# Minibinder mutations against a Listeriaceae acetyltransferase domain

The target is an N-acetyltransferase domain-containing protein from Listeriaceae.

Target sequence: MKRNYHVKFLTEKDVALAEAVCSASEDYYLIEQDKPASKSDALKIITEIPNGKTRFDKFVMAVLDENEKPIGLVDIVSDYPRKGRWFIGLLLLTPAARGNGLGKVLHQTIQEWANDGGADSLALGVLAENEKACGFFKHLGYTKEEKKEATYGEKVHQVDIYTLTI

Starting binder: MEIPINLSGESRAEQRRAFREMLDEQREEYEAYFQEHPDEREEAERRARRADDDADSYGRRFRF

Structure prediction before any mutation:
Amino acid sequence: MKRNYHVKFLTEKDVALAEAVCSASEDYYLIEQDKPASKSDALKIITEIPNGKTRFDKFVMAVLDENEKPIGLVDIVSDYPRKGRWFIGLLLLTPAARGNGLGKVLHQTIQEWANDGGADSLALGVLAENEKACGFFKHLGYTKEEKKEATYGEKVHQVDIYTLTI
Amino acid sequence: MEIPINLSGESRAEQRRAFREMLDEQREEYEAYFQEHPDEREEAERRARRADDDADSYGRRFRF
Repeated sequence: MKRNYHVKFLTEKDVALAEAVCSASEDYYLIEQDKPASKSDALKIITEIPNGKTRFDKFVMAVLDENEKPIGLVDIVSDYPRKGRWFIGLLLLTPAARGNGLGKVLHQTIQEWANDGGADSLALGVLAENEKACGFFKHLGYTKEEKKEATYGEKVHQVDIYTLTI
Repeated sequence: MEIPINLSGESRAEQRRAFREMLDEQREEYEAYFQEHPDEREEAERRARRADDDADSYGRRFRF
């Protein structure tokens, strides 16, 4: 199997790359909002910054294959919600890119980057009904620290906050 | 900027070095920007202090 991927750090001019991955990730967006991603959903992935942070804390990237085709998106935020904890906001792979261990490799890469940036832990929020993601992060050693409610579109969700000491 | 990703885990040292360099550049841009915009620095620091007390609903998108 060819293992020739790379990540490209995105700015607003790269929104077409995010749109391509979001369009191919309809299964995720049906879970989140009962409808496909809009163009504004894709732009928001690049531009959204959590409270208290700036654009200098956000690292959003596309995962590209050997033909420069976008097959994934990753978003991380340094020192959020607190100094020493890095947050993973998004990890999406298109269906064709799943099932070969790429998600685990990307997570390991993120963990190493967070360590090098001074983090002692990672955190992330997972929709409770997203059972595959919940199982994945539990298998990596995350523990559920908190539960909260959020509304995306018109759909109300329970969101599990997971953390991992690194 | 682009960083190669290998499923076998080869070149991890270069991946880590490339990200470290990018992080250093971001921190330099942060300092340079806010030296020219001190009012925005004060606002960002005030918002950061308030955010330490709040978790918001940022992030949730996982499918892989």

Every structure and outcome here comes from computer prediction, and none is a laboratory measurement.

## Round 1: Glu2 to Arg, Leu7 to Met, Arg61 to Glu

Predicted binding is essentially unchanged. Binder Arg2 turns a like-charge encounter with target Glu68 into a salt bridge, and Met7 extends its packing to target Val105. In the binder's tail, Glu61 makes the opposite trade, facing target Glu32 with a like charge where arginine forms a salt bridge. The effects may cancel, and the starting binder remains the working design.

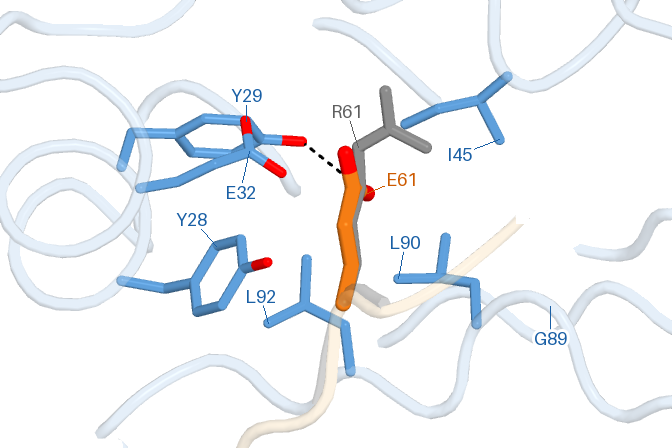
Arg61 to Glu near target Tyr28, Tyr29 and Glu32, with the old side chain gray, the new one orange and target residues blue. In every panel, a dashed line is a polar contact in that particular model; the text counts only contacts that most of the models share.

## Round 2: Glu29 to Ser, Asp56 to Glu, Arg63 to Ile

This variant scores level with the working design and is not kept. Binder Ile63 gives up a salt bridge to target Asp27 but packs against target Phe136 and Phe137, exchanging a charged contact for nonpolar ones. Binder Glu56 loses the aspartate's hydrogen bonds, while Ser29 still touches target Phe56.

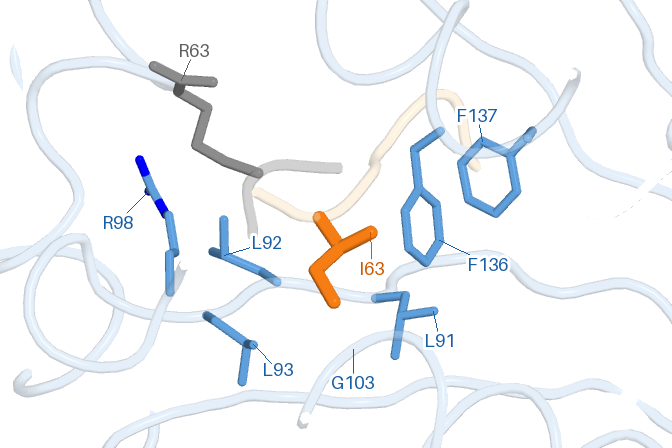
Arg63 to Ile beside target Leu91, Arg98, Phe136 and Phe137.

## Round 3: Gln26 to Lys, Arg60 to Glu, Phe62 to Tyr

Computed binding holds steady, so the working design stays. Binder Lys26 adds a hydrogen bond to the backbone of target Lys58. Glu60 loses the salt bridge to target Glu32, and Tyr62 no longer reaches target Leu90, Leu91 or Phe137. The contacts do not show why these losses cost so little.

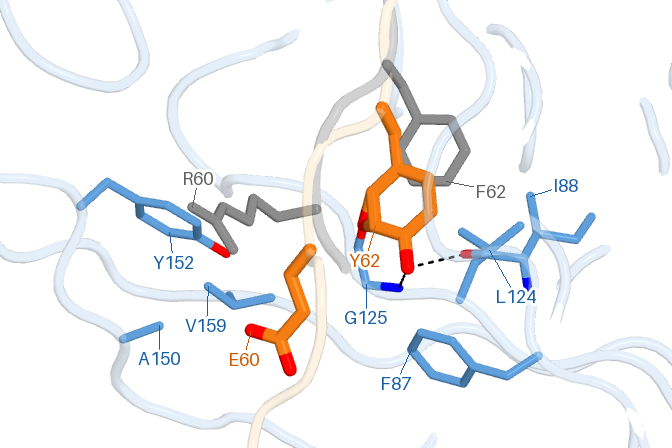
Phe62 to Tyr and Arg60 to Glu around target Ile88, Leu124 and Tyr152.

## Round 4: Glu2 to Leu, Ile3 to Ala, Leu7 to Phe

The calculation disfavors this set, and no reliable complex emerges. In the working design, the binder's first strand pairs with a target strand, with Glu2 hydrogen bonding to target His6 and Ile3 resting on target Phe9 and Trp113. Stripping those side chains may loosen the strand, though no mutation is tested alone.

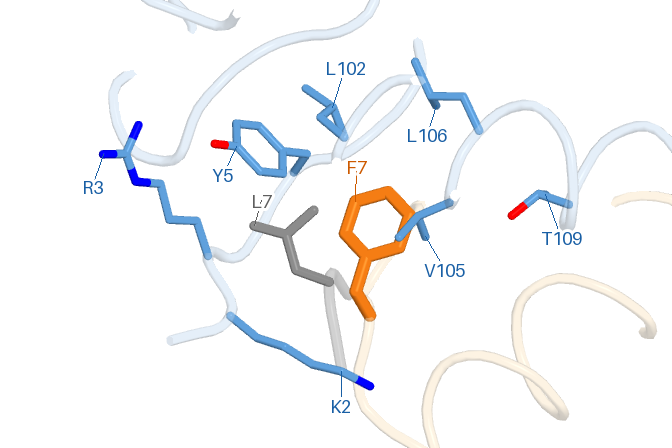
Leu7 to Phe near target Tyr5, Leu102 and Val105.

## Round 5: Met1 to Glu, Ile5 to Gly, Leu7 to Gln, Glu29 to Met

Predicted binding is weaker, and the binder's placement is uncertain. Binder Ile5 normally packs along target Tyr5, His6 and Val7, and Leu7 against target Leu102. Glycine removes a side chain and makes a strand more flexible, while glutamine brings polarity to a greasy patch. Either could contribute.

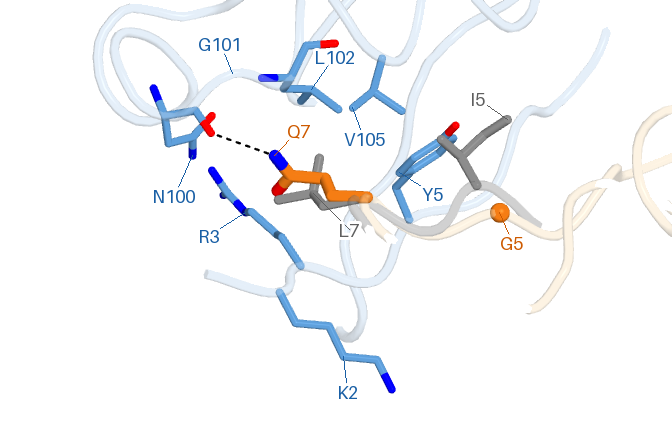
Leu7 to Gln and Ile5 to Gly near target Tyr5, Leu102 and Val105.

## Round 6: Phe19 to Met, Tyr30 to Trp, Ala48 to Tyr

This variant scores below the working design and has no dependable docked structure. Phe19, on the binder's first helix, ordinarily sits among target Phe9, Phe59, Trp86 and Trp113. Methionine may fill that aromatic cluster less well, although the added bulk at binder positions 30 and 48 could also interfere.

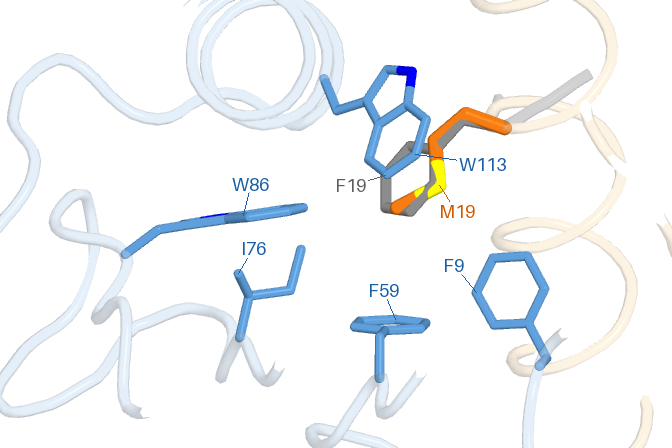
Phe19 to Met among target Phe9, Phe59, Trp86 and Trp113.

## Round 7: Arg16 to His, Ala48 to Gly, Phe64 to Leu

Computed binding goes down. Binder His16 offers hydrogen bonds to target Glu112 and Asp116 but loses the salt bridge to the latter. The terminal Leu64 only grazes the target, whereas phenylalanine packs against target Leu91, Leu93, Phe136 and Phe137. Both losses are plausible causes. Binder position 48 makes little contact as either residue.

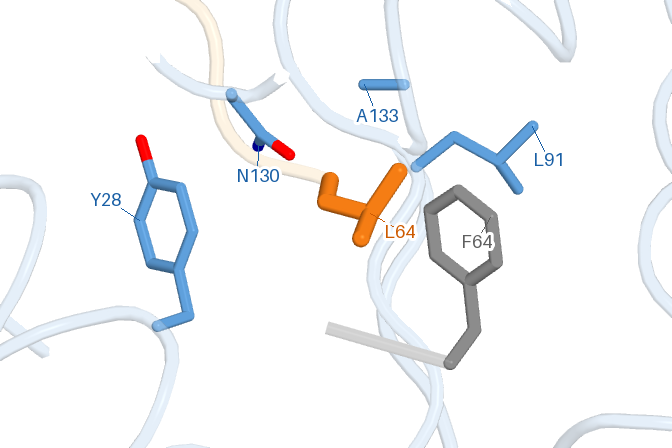
Phe64 to Leu near target Tyr28, Leu91 and Asn130, with the old binder overlaid on the new pose.

## Round 8: Tyr30 to Arg, Arg60 to Asn, Arg61 to Tyr

Predicted binding is stronger, and this becomes the working design. The pose shifts, and binder Tyr61 takes over much of the site previously held by binder Tyr58. It packs against target Pro50, Val77 and Phe87 and hydrogen bonds to target Lys58 and Asp75, a mixed environment that suits a ring with a polar tip.

Binder Asn60 is left with little contact, and Arg30 keeps the packing on target Phe56. Both replaced arginines lose their salt bridges to target Glu32, so the new arrangement presumably compensates.

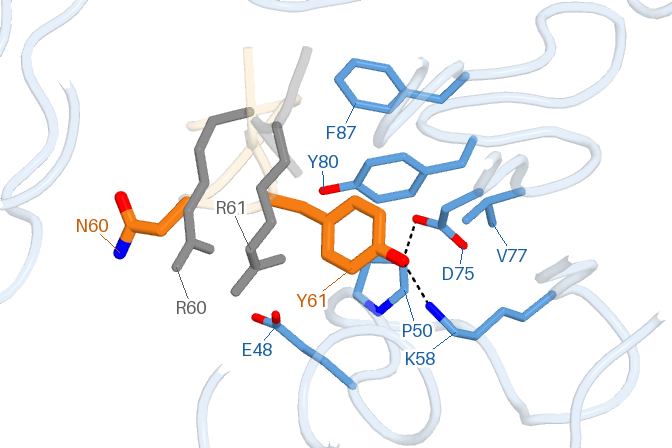
Arg61 to Tyr and Arg60 to Asn near target Lys58, Asp75 and Phe87, with the old binder overlaid on the new pose.

## Round 9: Asn6 to Arg, Ala48 to Ile, Asp52 to Glu, Phe62 to Tyr

The calculation favors this set, and it is carried forward. Ile48, on the binder's second helix, packs on target Gly52, which alanine only brushes. Tyr62 stays against target Phe87 and Val159 and adds packing on target Ala150 and Tyr152, while Arg6 and Glu52 contribute little directly. Elsewhere, binder Arg27 gains a salt bridge to target Asp79, so the benefit may be distributed.

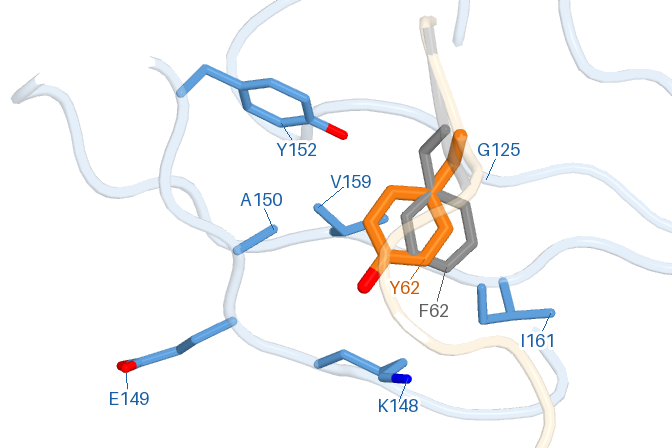
Phe62 to Tyr beside target Lys148, Ala150, Tyr152 and Val159.

## Round 10: Gln15 to Arg, Met22 to Tyr, Gln26 to Met

Computed binding goes up, and these first-helix mutations join the working design. The longer Arg15 packs on and hydrogen bonds to target Thr109, which glutamine scarcely reaches. Tyr22 retains target Phe9 and Phe59 as partners, and Met26 retains target Phe56 and Phe59. A ring and a nonpolar chain may suit that aromatic surface better.

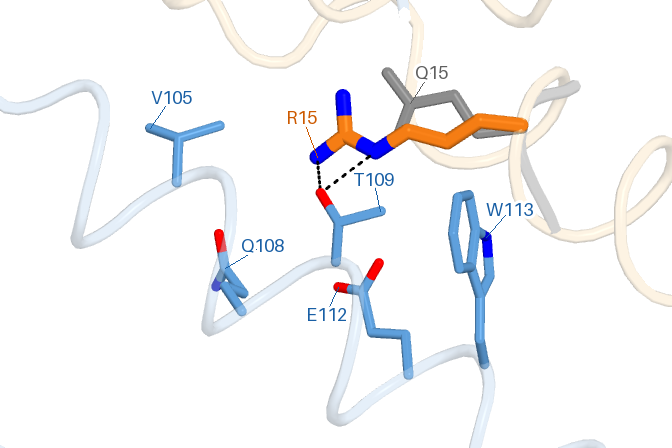
Gln15 to Arg beside target Thr109, Glu112 and Trp113.

## Round 11: Leu7 to Ile, Arg30 to Glu, Ala44 to Val

Predicted binding is much weaker. In the working design, binder Arg30 now forms a salt bridge with target Asp57, which glutamate cannot supply. The bridge from binder Arg27 to target Asp79 disappears too. Binder Ile7 keeps most of leucine's contacts and Val44 moves from target Gly52 to Thr54, leaving the charge reversal as the likeliest cause.

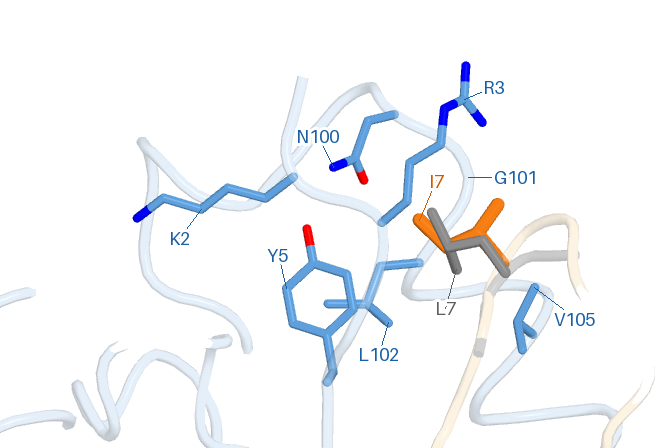
Leu7 to Ile near target Tyr5, Leu102 and Val105.

## Round 12: Arg6 to Asp, Ala51 to Val, Tyr58 to Leu

This variant scores above the working design and replaces it. Binder Val51 packs on target Asn51, Tyr80 and Pro81, where alanine has no consistent contact. Leu58 settles on the same tyrosine and proline, giving up a hydrogen bond to target Arg85. Compact nonpolar side chains may fit this loop well. Binder position 6 stays peripheral.

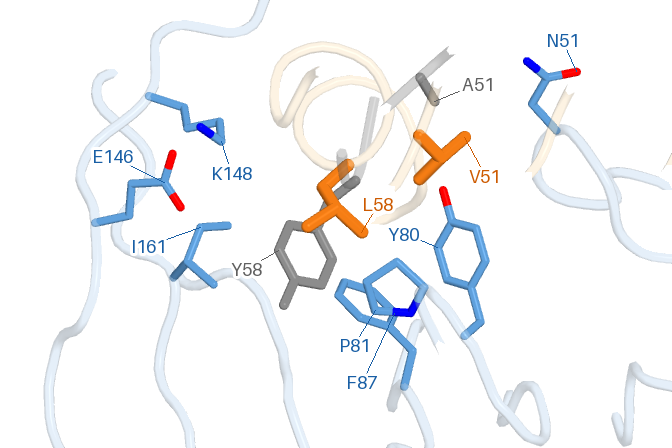
Tyr58 to Leu and Ala51 to Val around target Asn51, Tyr80 and Pro81.

## Round 13: Glu14 to Ser, Arg15 to Leu, Ile48 to Val

Computed binding falls sharply. Binder Leu15 touches target Val7 and Trp113 but loses the hydrogen bond to target Thr109. Binder Ile48 by now rests on target Tyr80 and Pro81, and the shorter valine contacts target Gly52 instead. Position 14 has no steady contact, so the other mutations are more likely responsible.

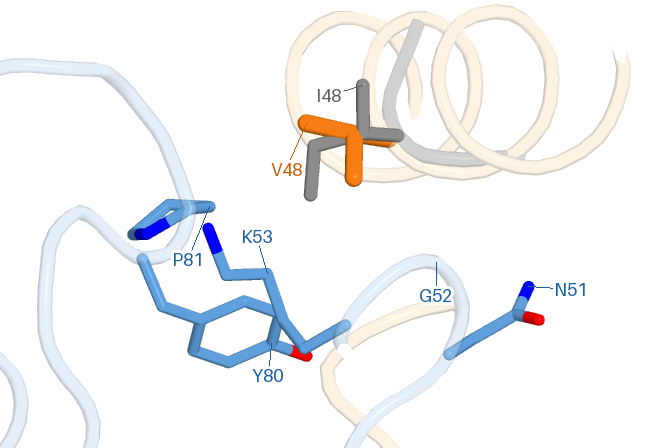
Ile48 to Val near target Gly52, Tyr80 and Pro81.

## Round 14: Leu7 to Phe, Glu52 to Asp, Tyr62 to Phe

The calculation shows no clear preference, and the working design stands. Binder Tyr62 now hydrogen bonds to the backbone of target Lys44 and Ile45, whereas phenylalanine, lacking the hydroxyl, lies against target Phe87 and Val159. Binder Asp52 loosens its contact with target Arg82. Phe7 adds packing on target Arg3 and Gly101, which suggests it is not the sole problem in round 4.

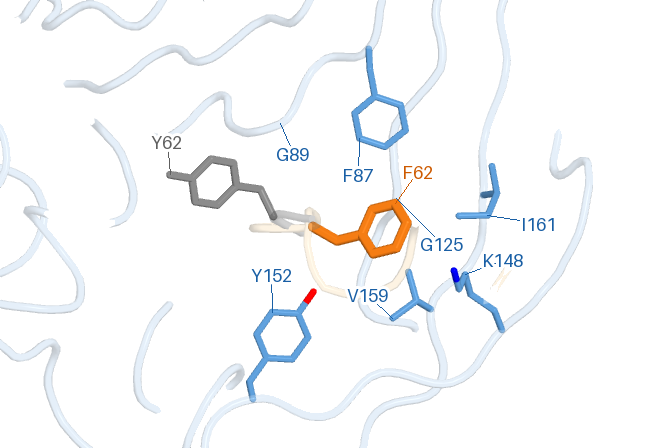
Tyr62 to Phe near target Phe87, Tyr152 and Val159.

## Round 15: Ile3 to Leu, Phe19 to Met, Ala44 to Asn, Arg63 to Asp

Predicted binding weakens. Binder Leu3 keeps its backbone pairing but loses packing on target Phe9 and Trp113, and Met19 loses target Phe9, Phe59 and Trp86. Asp63 gives up arginine's contacts with target Leu127, Tyr152 and Val159. Asn44 packs on target Gly52, apparently too little to offset these losses.

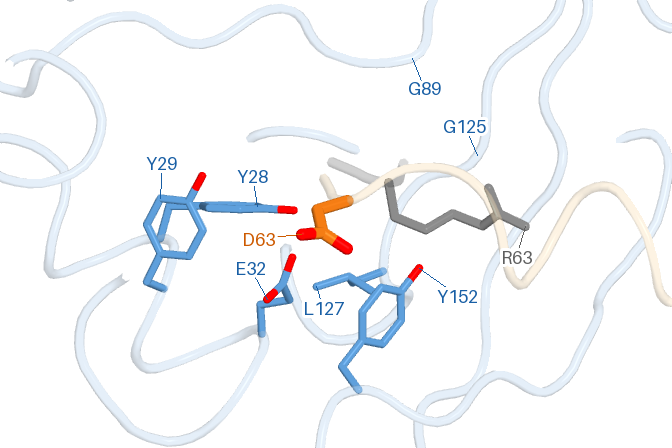
Arg63 to Asp near target Tyr28, Leu127 and Tyr152.

## Round 16: Tyr22 to Met, Arg30 to Tyr, Tyr62 to Phe

This variant scores far below the working design. Binder Met22 keeps the same partners, and Phe62 moves as in round 14, where it is tolerated. Tyr30 still packs on target Phe56 but cannot form the salt bridge to target Asp57, and binder Arg27 again loses target Asp79. The parallel with round 11 points toward the missing charge.

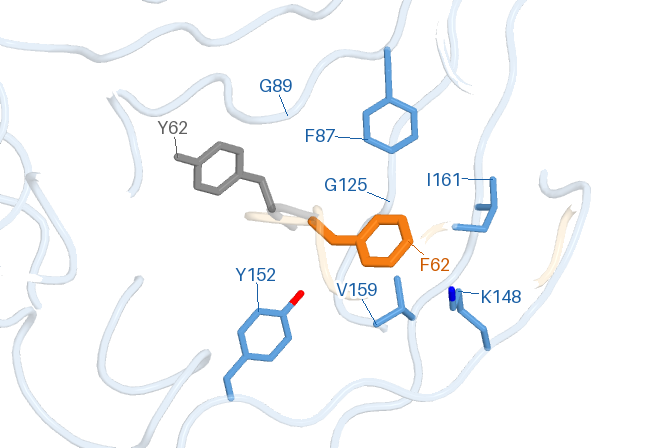
Tyr62 to Phe beside target Phe87, Lys148 and Tyr152.

## Round 17: Glu2 to Asp, Arg30 to Lys, Arg47 to Met

Computed binding is about the same, and the mutations are not kept. Binder Lys30 preserves both the packing on target Phe56 and the salt bridge to target Asp57, consistent with positive charge being what matters there. Binder Asp2 loses its hydrogen bond to target His6, while Met47 adds packing on target Gly52.

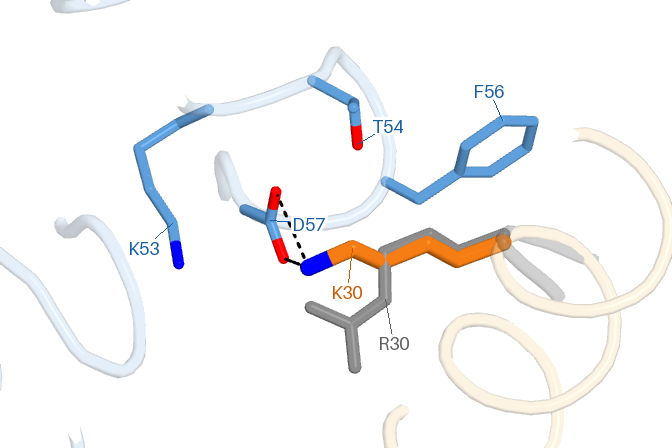
Arg30 to Lys beside target Lys53, Phe56 and Asp57.

## What this target wants from a binder

The best design comes from round 12 and combines the mutations kept in rounds 8, 9, 10 and 12. Its predicted binding is far stronger than the starting binder's, and its interface is modelled with confidence.

Final binder: MEIPIDLSGESRAERRRAFREYLDEMREEREAYFQEHPDEREEAERRIRRVEDDADSLGNYYRF

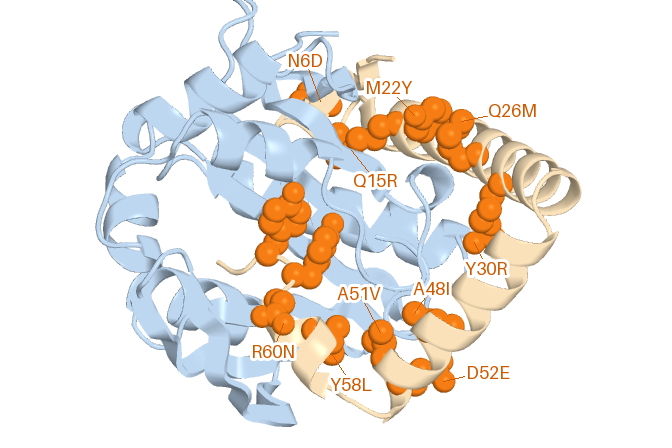
The final complex, with the target pale blue, the binder pale orange and side chains that differ from the start shown as orange spheres.

The predictions favor an opening strand paired with target Tyr5 to Phe9, carrying isoleucine at binder positions 3 and 5 and a large nonpolar residue at 7. On the first helix, they favor Phe19, Tyr22 and Met26 over the aromatic surface around target Phe9 and Phe59. Flanking these, binder Arg15 reaches target Thr109, Arg16 and Arg27 pair with target Asp116 and Asp79, and arginine or lysine at 30 meets target Asp57.

Target Tyr80 and Pro81 suit the aliphatic binder residues Ile48, Val51 and Leu58. In the binder's tail, the favored pose has Tyr61 bonding to target Lys58 and Asp75, a ring at 62, Arg63 against target Tyr152, and Phe64 among target Ile88, Leu91 and Phe137.

The calculations disfavor sets that trim the strand's side chains, replace binder Phe19 or Phe64, shorten Ile48, or remove the positive charge at 15 or 30 once it is established. Every round combines several mutations, so each single-position preference remains an inference.